# Nanobody mutations against a Bradyrhizobium cold shock domain-containing protein

The target was a cold shock domain-containing protein from Bradyrhizobium.

Target sequence: MNGGKLRFYDETRGFGFIKCDDGTGDEFVHATAFQRSEIKPAIGLRLSFERAELPDGRTRAVKLRLEIA

Starting nanobody, numbered sequentially like the target: QVQLVESGGGLVQAGGSLRLACIASGRTSSLFNMAWFRQAPGKEREFVAAIRLIIGSAYYGESVKGRFTISRDNAKNTVYLQMNRLKPEDTAVYFCAADTIPGGYMTRESQADFWGQGTQVTVSS

All structures and binding outcomes here are predictions, with no affinity measurements behind them.

## The binding loops and the target's phenylalanines

Trial 1, Ile54Tyr/Gly104Val/Tyr105His, was predicted to weaken binding. The binder's Ile54 in CDR2 had rested against target Phe8 and Phe15, while in CDR3 the Gly104 backbone hydrogen-bonded to target Arg58 and Tyr105 brushed it. The mutant could not be placed reliably, and no single mutation could be blamed.

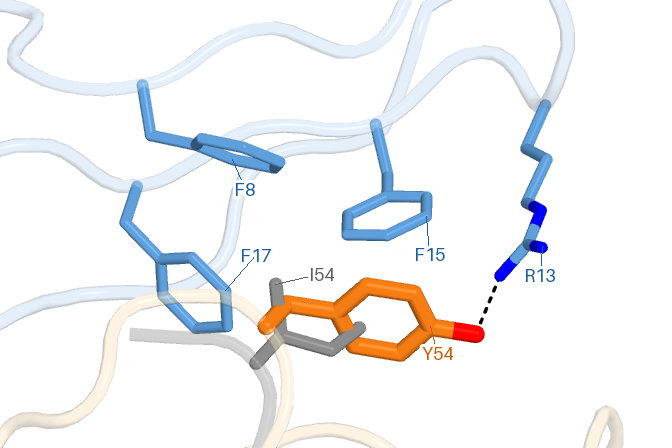
Ile54Tyr is shown with the old side chain in gray, the new one in orange and target Phe8, Arg13, Phe15 and Phe17 in blue. Dashes in these pictures mark polar contacts in a single prediction; a bond that most other predictions lack is treated as absent in the text.

Trial 2, Phe32Trp/Asn33Trp/Arg52Glu, also scored below the starting design. In CDR1, Phe32 had contacted target Phe15, and Asn33 had grazed target Arg58. CDR2's Arg52 had lain against target Phe17 and hydrogen-bonded to the Asp26 backbone. No dependable pose emerged; tryptophan bulk or repulsion between Glu52 and target Asp26 may have contributed.

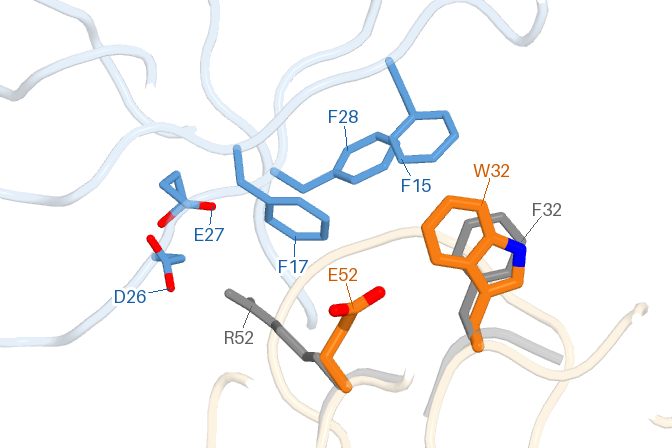
Phe32Trp and Arg52Glu are shown with target Phe15, Phe17, Asp26 and Phe28.

In trial 3, Arg52Asn, computed binding went up, and the mutant became the working design. Asn52 lacked arginine's hydrogen bond and only skimmed target Phe17. The binder's Phe32 gained packing against target Phe28, while its Ile101 loosened from target Arg58. Removing a long, charged side chain may have let the aromatic surfaces settle together.

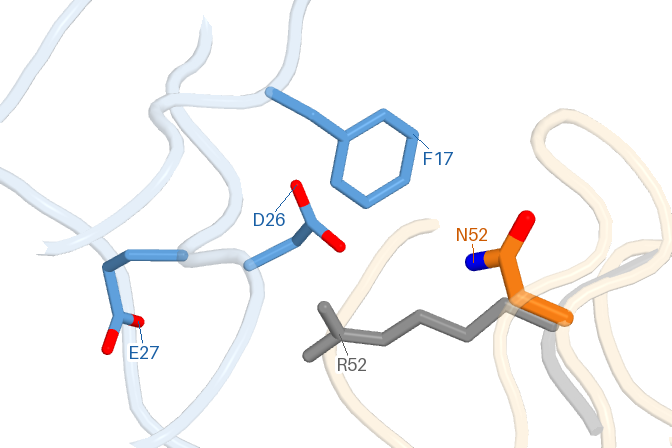
Arg52Asn is shown beside target Phe17, Asp26 and Glu27.

Phe32Gln, in trial 4, was expected to hurt binding. The binder's Phe32 had been nestled against target Phe15, Phe17 and Phe28, and with glutamine the complex became uncertain. A flexible polar amide is probably a poor substitute for a ring on this hydrophobic surface.

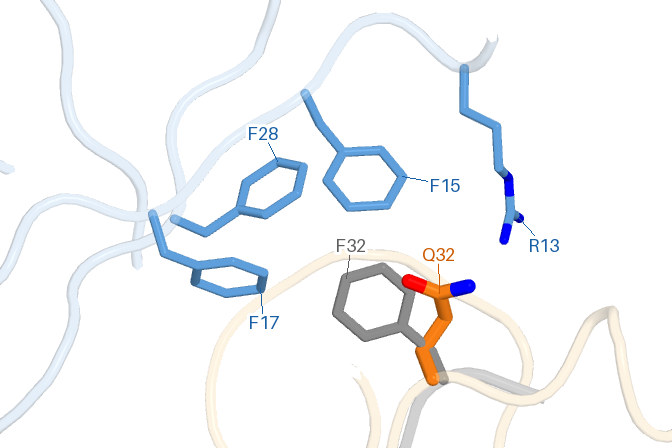
Phe32Gln is shown with target Arg13, Phe15, Phe17 and Phe28.

Trial 5, Ser57Asp/Pro102Val/Gly103Phe, scored far below the working design. The binder's Pro102 had packed against target Phe28 and made a backbone hydrogen bond to Arg60. Gly103 had lightly touched target Phe17, Phe28 and Arg58, and Ser57 target Arg7 and Asp26. The mutant's placement was unreliable, perhaps because CDR3 changed shape or the new aspartate repelled target Asp26.

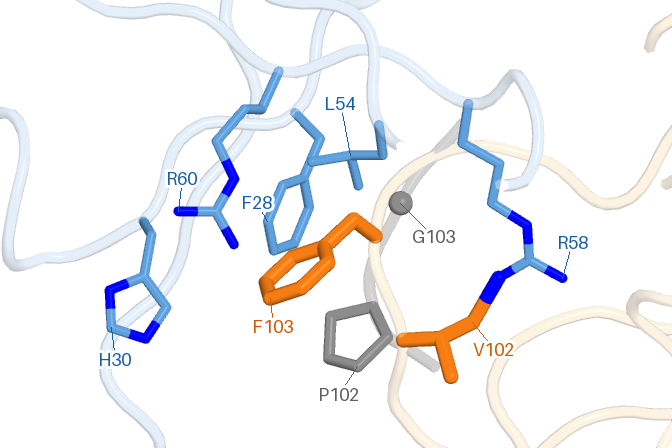
Pro102Val and Gly103Phe are shown with target Phe28, His30, Leu54, Arg58 and Arg60.

With Phe32Asn/Gly103Tyr/Gln111Glu in trial 6, computed binding again fell steeply. These mutations removed the binder's Phe32 ring, enlarged a glycine close to the target, and charged CDR3's Gln111, which had contacted target Asp56 and Arg58. Without a trustworthy pose, their effects could not be separated.

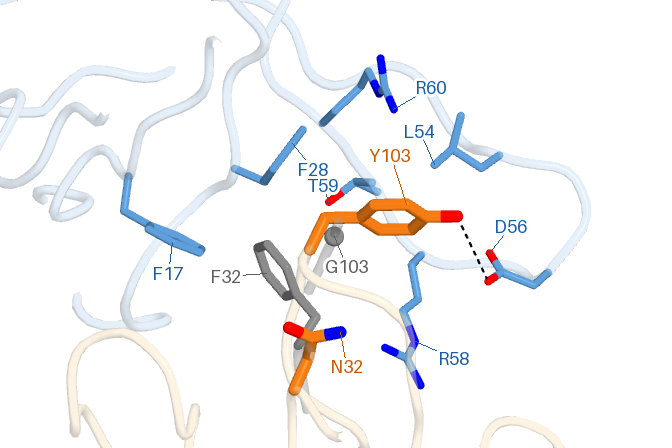
Gly103Tyr and Phe32Asn are shown with target Phe17, Phe28, Asp56 and Arg58.

## CDR2 and the surface around target Asp26

Trial 7, Ala58Thr, left predicted binding about the same and was not kept. Neither residue at this CDR2 position made lasting contact with the target. The binder's Arg108 gained a hydrogen bond to the backbone of target Asp56, without evident benefit.

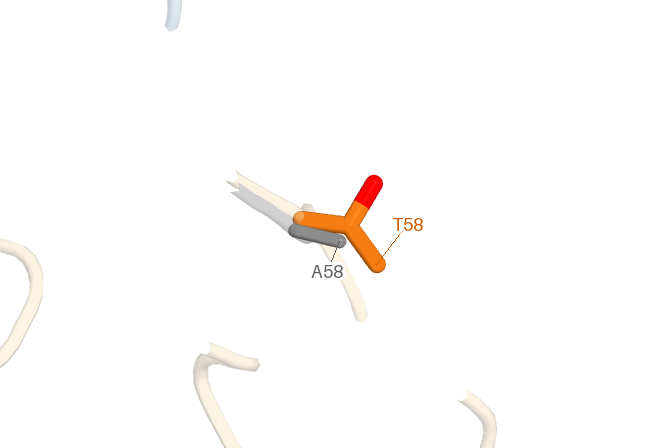
Ala58Thr is shown, with no target residue close enough to draw.

Ser29Thr/Asn33Ala/Ser57Arg was predicted to weaken binding in trial 8. Binder position 29 stayed off the target, and Ala33 lost asparagine's faint contact with target Arg58. The new Arg57 packed against target Gly25 and formed a salt bridge with Asp26, but also approached the positively charged Arg7. The binder's Ile101 regained target Arg58, while Phe32 lost target Phe28. Repulsion and lost aromatic packing may have outweighed the salt bridge.

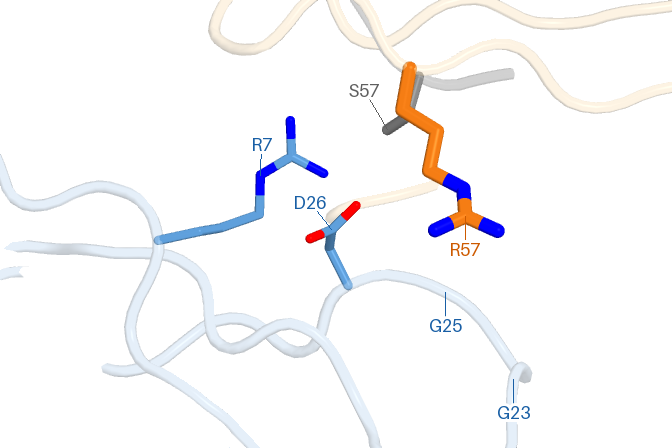
Ser57Arg is shown with target Arg7, Gly23, Gly25 and Asp26.

## CDR3 and its neighbouring loops

Trial 9, Ile101Glu/Pro102Phe/Gly103Met, was expected to hurt binding. It replaced a stretch of CDR3 in which Pro102 lay against target Phe28 and its neighbours made only light contacts. No clear binding mode emerged. Proline restrains a backbone and glycine permits unusual turns, so losing both may have reshaped the loop.

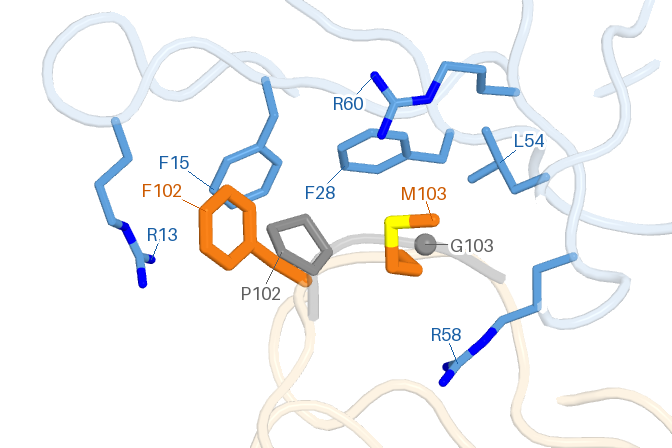
Gly103Met and Pro102Phe are shown with target Phe15, Phe28, Arg58 and Arg60.

Trial 10, Asn52Ile/Tyr59Arg/Tyr105Ile, was predicted to strengthen binding greatly, and all three mutations entered the working design. Ile52 packed against target Phe17, which asparagine had only skimmed. Arg59 in CDR2 just reached target Thr24, where tyrosine had made no steady contact, and Ile105 still only brushed target Arg58. The binder's Ser57 gained packing with target Asp26 and Pro102 with target Phe15, although Phe32 lost target Phe28. A compact hydrophobic group on Phe17 was a plausible benefit, but its contribution was not isolated.

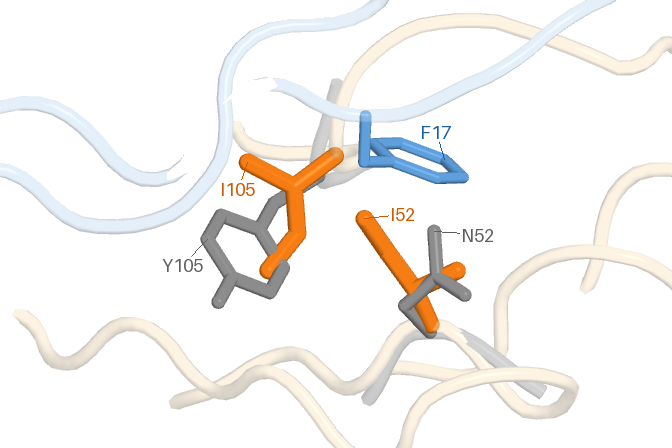
Asn52Ile and Tyr105Ile are shown with target Phe17.

In trial 11, Phe32Tyr/Ile101Ser/Gly103Pro, computed binding dropped sharply. Tyr32 kept target Phe15 but lost Phe17, and Ser101 grazed target Arg58 as isoleucine had. Pro103 pressed against target Phe28 and Leu54, while the binder's Pro102 lost target Phe15. The new packing may have come at the cost of the existing fit over the aromatic patch.

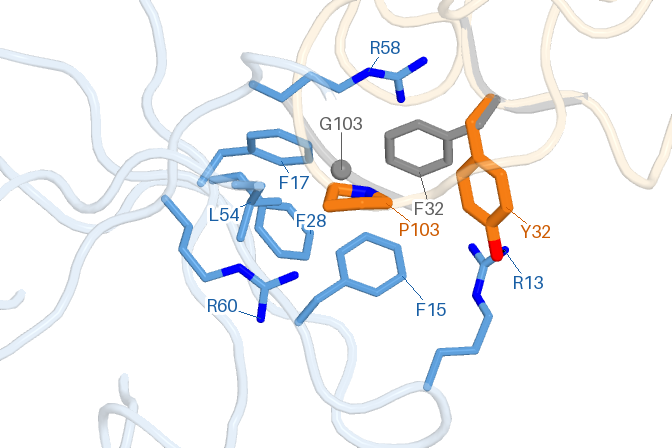
Phe32Tyr and Gly103Pro are shown with target Phe15, Phe17, Phe28 and Leu54.

Ile105Tyr, in trial 12, scored above the working design and was carried forward. Whereas isoleucine had merely brushed target Arg58, the restored tyrosine lay against target Gly25 and hydrogen-bonded to the Asp26 backbone. Its reach and hydroxyl probably suited this site, although it had not made these contacts in the starting design. The result suggested that the gain in trial 10 came from Ile52, Arg59 or both.

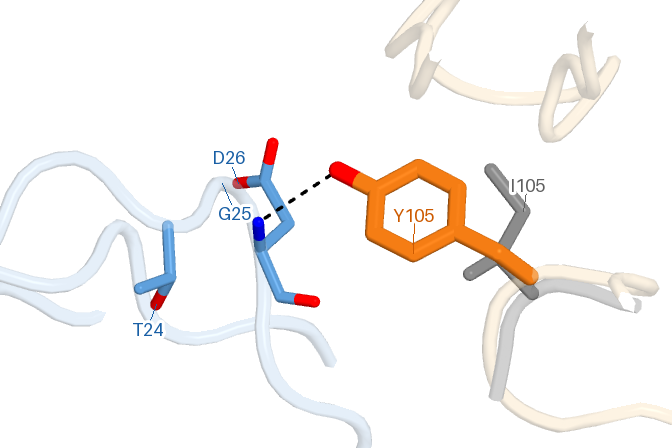
Ile105Tyr is shown with target Thr24, Gly25 and Asp26.

## Around target Arg58 and Asp26

Trial 13, Asp99Tyr, was predicted to weaken binding severely. The binder's Asp99 in CDR3 had formed a salt bridge with target Arg58. Tyrosine packed against that arginine and hydrogen-bonded to it, but carried no charge. The charge pairing therefore appeared to matter more than added contact surface.

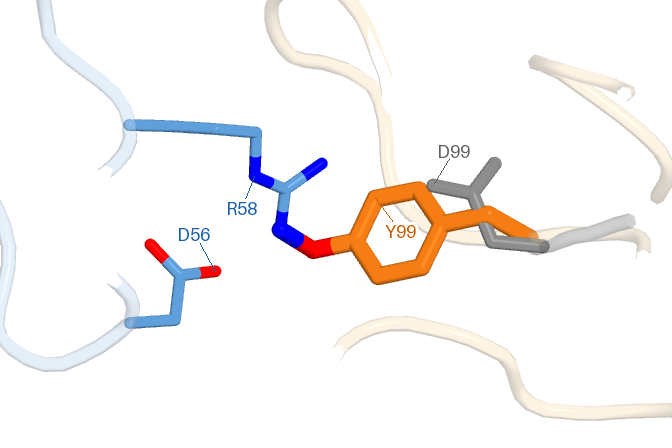
Asp99Tyr is shown with target Asp56 and Arg58.

Trial 14, Ile55Tyr, scored far below the working design. Like isoleucine, tyrosine at this CDR2 position packed against target Phe8, Phe17 and Asp26, and it added a hydrogen bond to Asp26. The contacts did not explain the loss, though the larger ring may have fitted less comfortably.

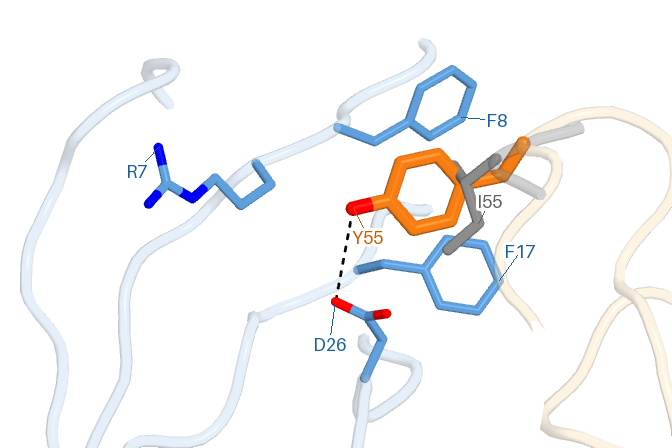
Ile55Tyr is shown with target Arg7, Phe8, Phe17 and Asp26.

Ile101Glu left computed binding essentially unchanged in trial 15 and was set aside. Both side chains only grazed target Arg58, and the glutamate formed no salt bridge. This tolerance hinted that binder positions 102 and 103 had caused the loss in trial 9, although the working design had since changed.

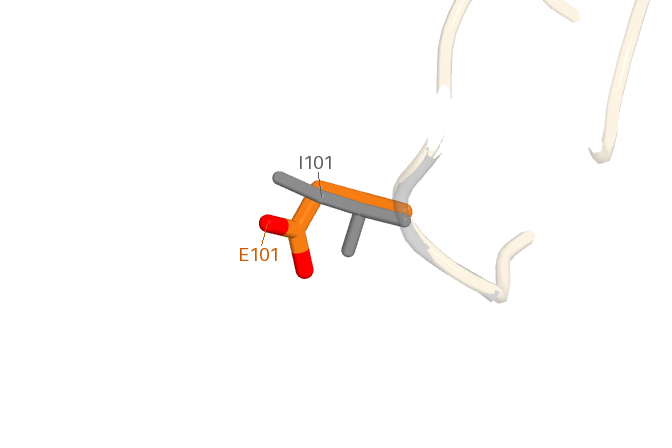
Ile101Glu is shown, with no target residue near enough to include.

Trial 16, Arg108Lys, scored level with the working design, which retained arginine. In CDR3, Arg108 had rested on target Gly57, whereas lysine made only glancing contact with target Asp56 and Gly57. That packing seemed to matter little, at least with the positive charge preserved.

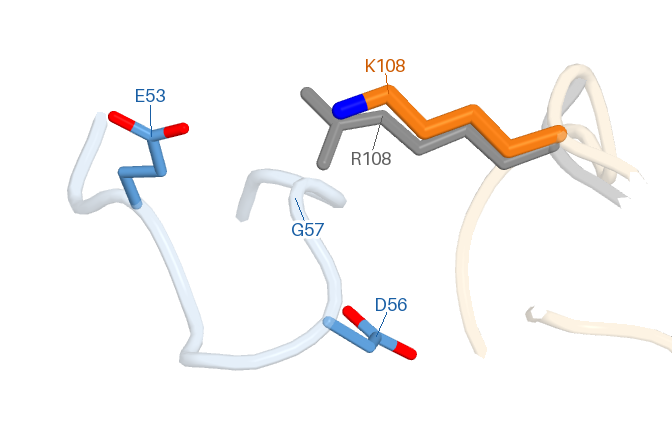
Arg108Lys is shown with target Glu53, Asp56 and Gly57.

Trial 17, Ile52Val/Gly103Arg/Tyr105Arg, was expected to hurt binding. Val52 preserved the packing against target Phe17. Arg103 gained a salt bridge with target Asp56 and a backbone hydrogen bond to Arg60, but sat near the like charge of Arg58. Arg105 lost tyrosine's hold on target Gly25 and Asp26, leaving only light contacts. Either arginine could plausibly have contributed to the decline.

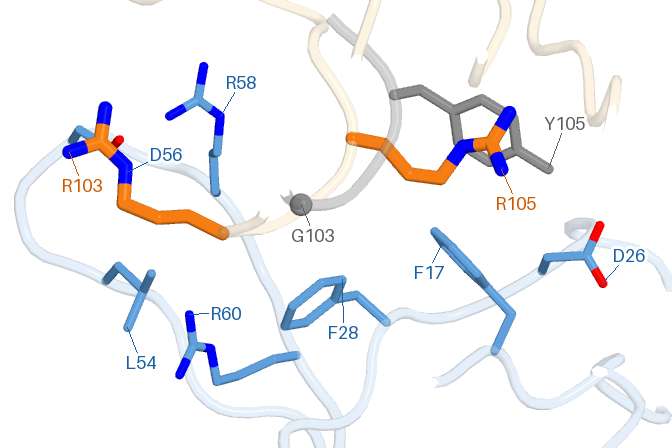
Tyr105Arg and Gly103Arg are shown with target Asp26, Asp56, Arg58 and Arg60.

With Gln111Glu in trial 18, computed binding went down. The binder's Gln111 had packed against target Asp56 and Arg58 and hydrogen-bonded to the Asp56 backbone. Glutamate gained a salt bridge with Arg58, but lost that hydrogen bond and brought its negative charge close to Asp56. A neutral amide, able to donate a hydrogen bond, apparently suited this mixed-charge site better.

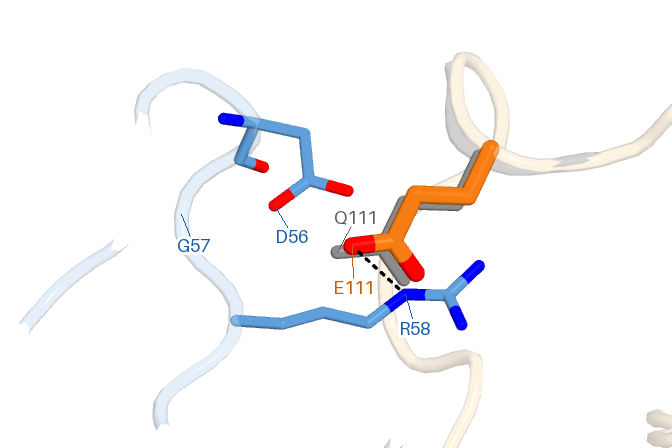
Gln111Glu is shown with target Asp56, Gly57 and Arg58.

## What the predictions favor

The best design overall came from trial 12 and differed from the start by Arg52Ile/Tyr59Arg. It scored far above the starting nanobody, and its interface was predicted with confidence.

Final sequence: QVQLVESGGGLVQAGGSLRLACIASGRTSSLFNMAWFRQAPGKEREFVAAIILIIGSARYGESVKGRFTISRDNAKNTVYLQMNRLKPEDTAVYFCAADTIPGGYMTRESQADFWGQGTQVTVSS

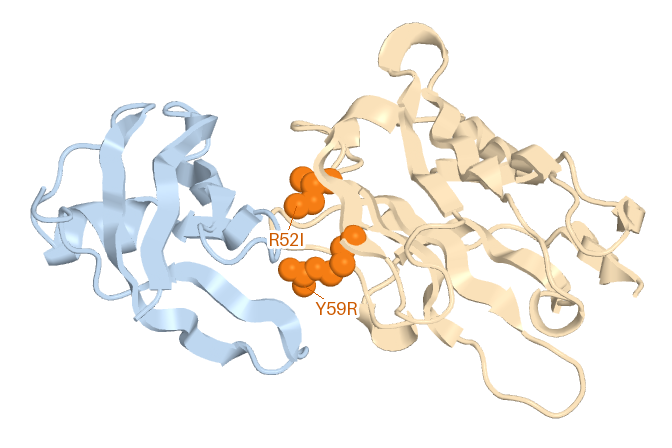
The whole final complex is shown with the target in pale blue, the binder in pale orange and the side chains that differ from the start as orange spheres.

The predictions favored hydrophobic cover for the target's strand residues Phe8, Phe15, Phe17 and Phe28, supplied by the binder's Phe32, Ile52, Ile54, Ile55 and Pro102. Phenylalanine was preferred to glutamine at binder position 32, isoleucine to tyrosine at 55, and a compact, uncharged residue to arginine at 52. Every variant replacing Pro102 or Gly103 scored lower, although always alongside other mutations.

Around that core, the predictions favored specific polar partners. Target Arg58 called for the negative charge of binder Asp99, with neutral Gln111 alongside to hydrogen-bond to the backbone of target Asp56. Target Asp26 took hydrogen bonds from binder Ser57 and Tyr105, and the backbone of target Thr24 took one from binder Arg59. Binder positions 58, 101 and 108 tolerated the single mutations tried.

The changes to avoid were losing the Asp99 salt bridge, disturbing the close fit over the phenylalanines, and adding a charge where the target presents both signs. New salt bridges from binder positions 57, 103 and 111 each came with a like-charged target neighbour, and each appeared in a design predicted to bind more weakly.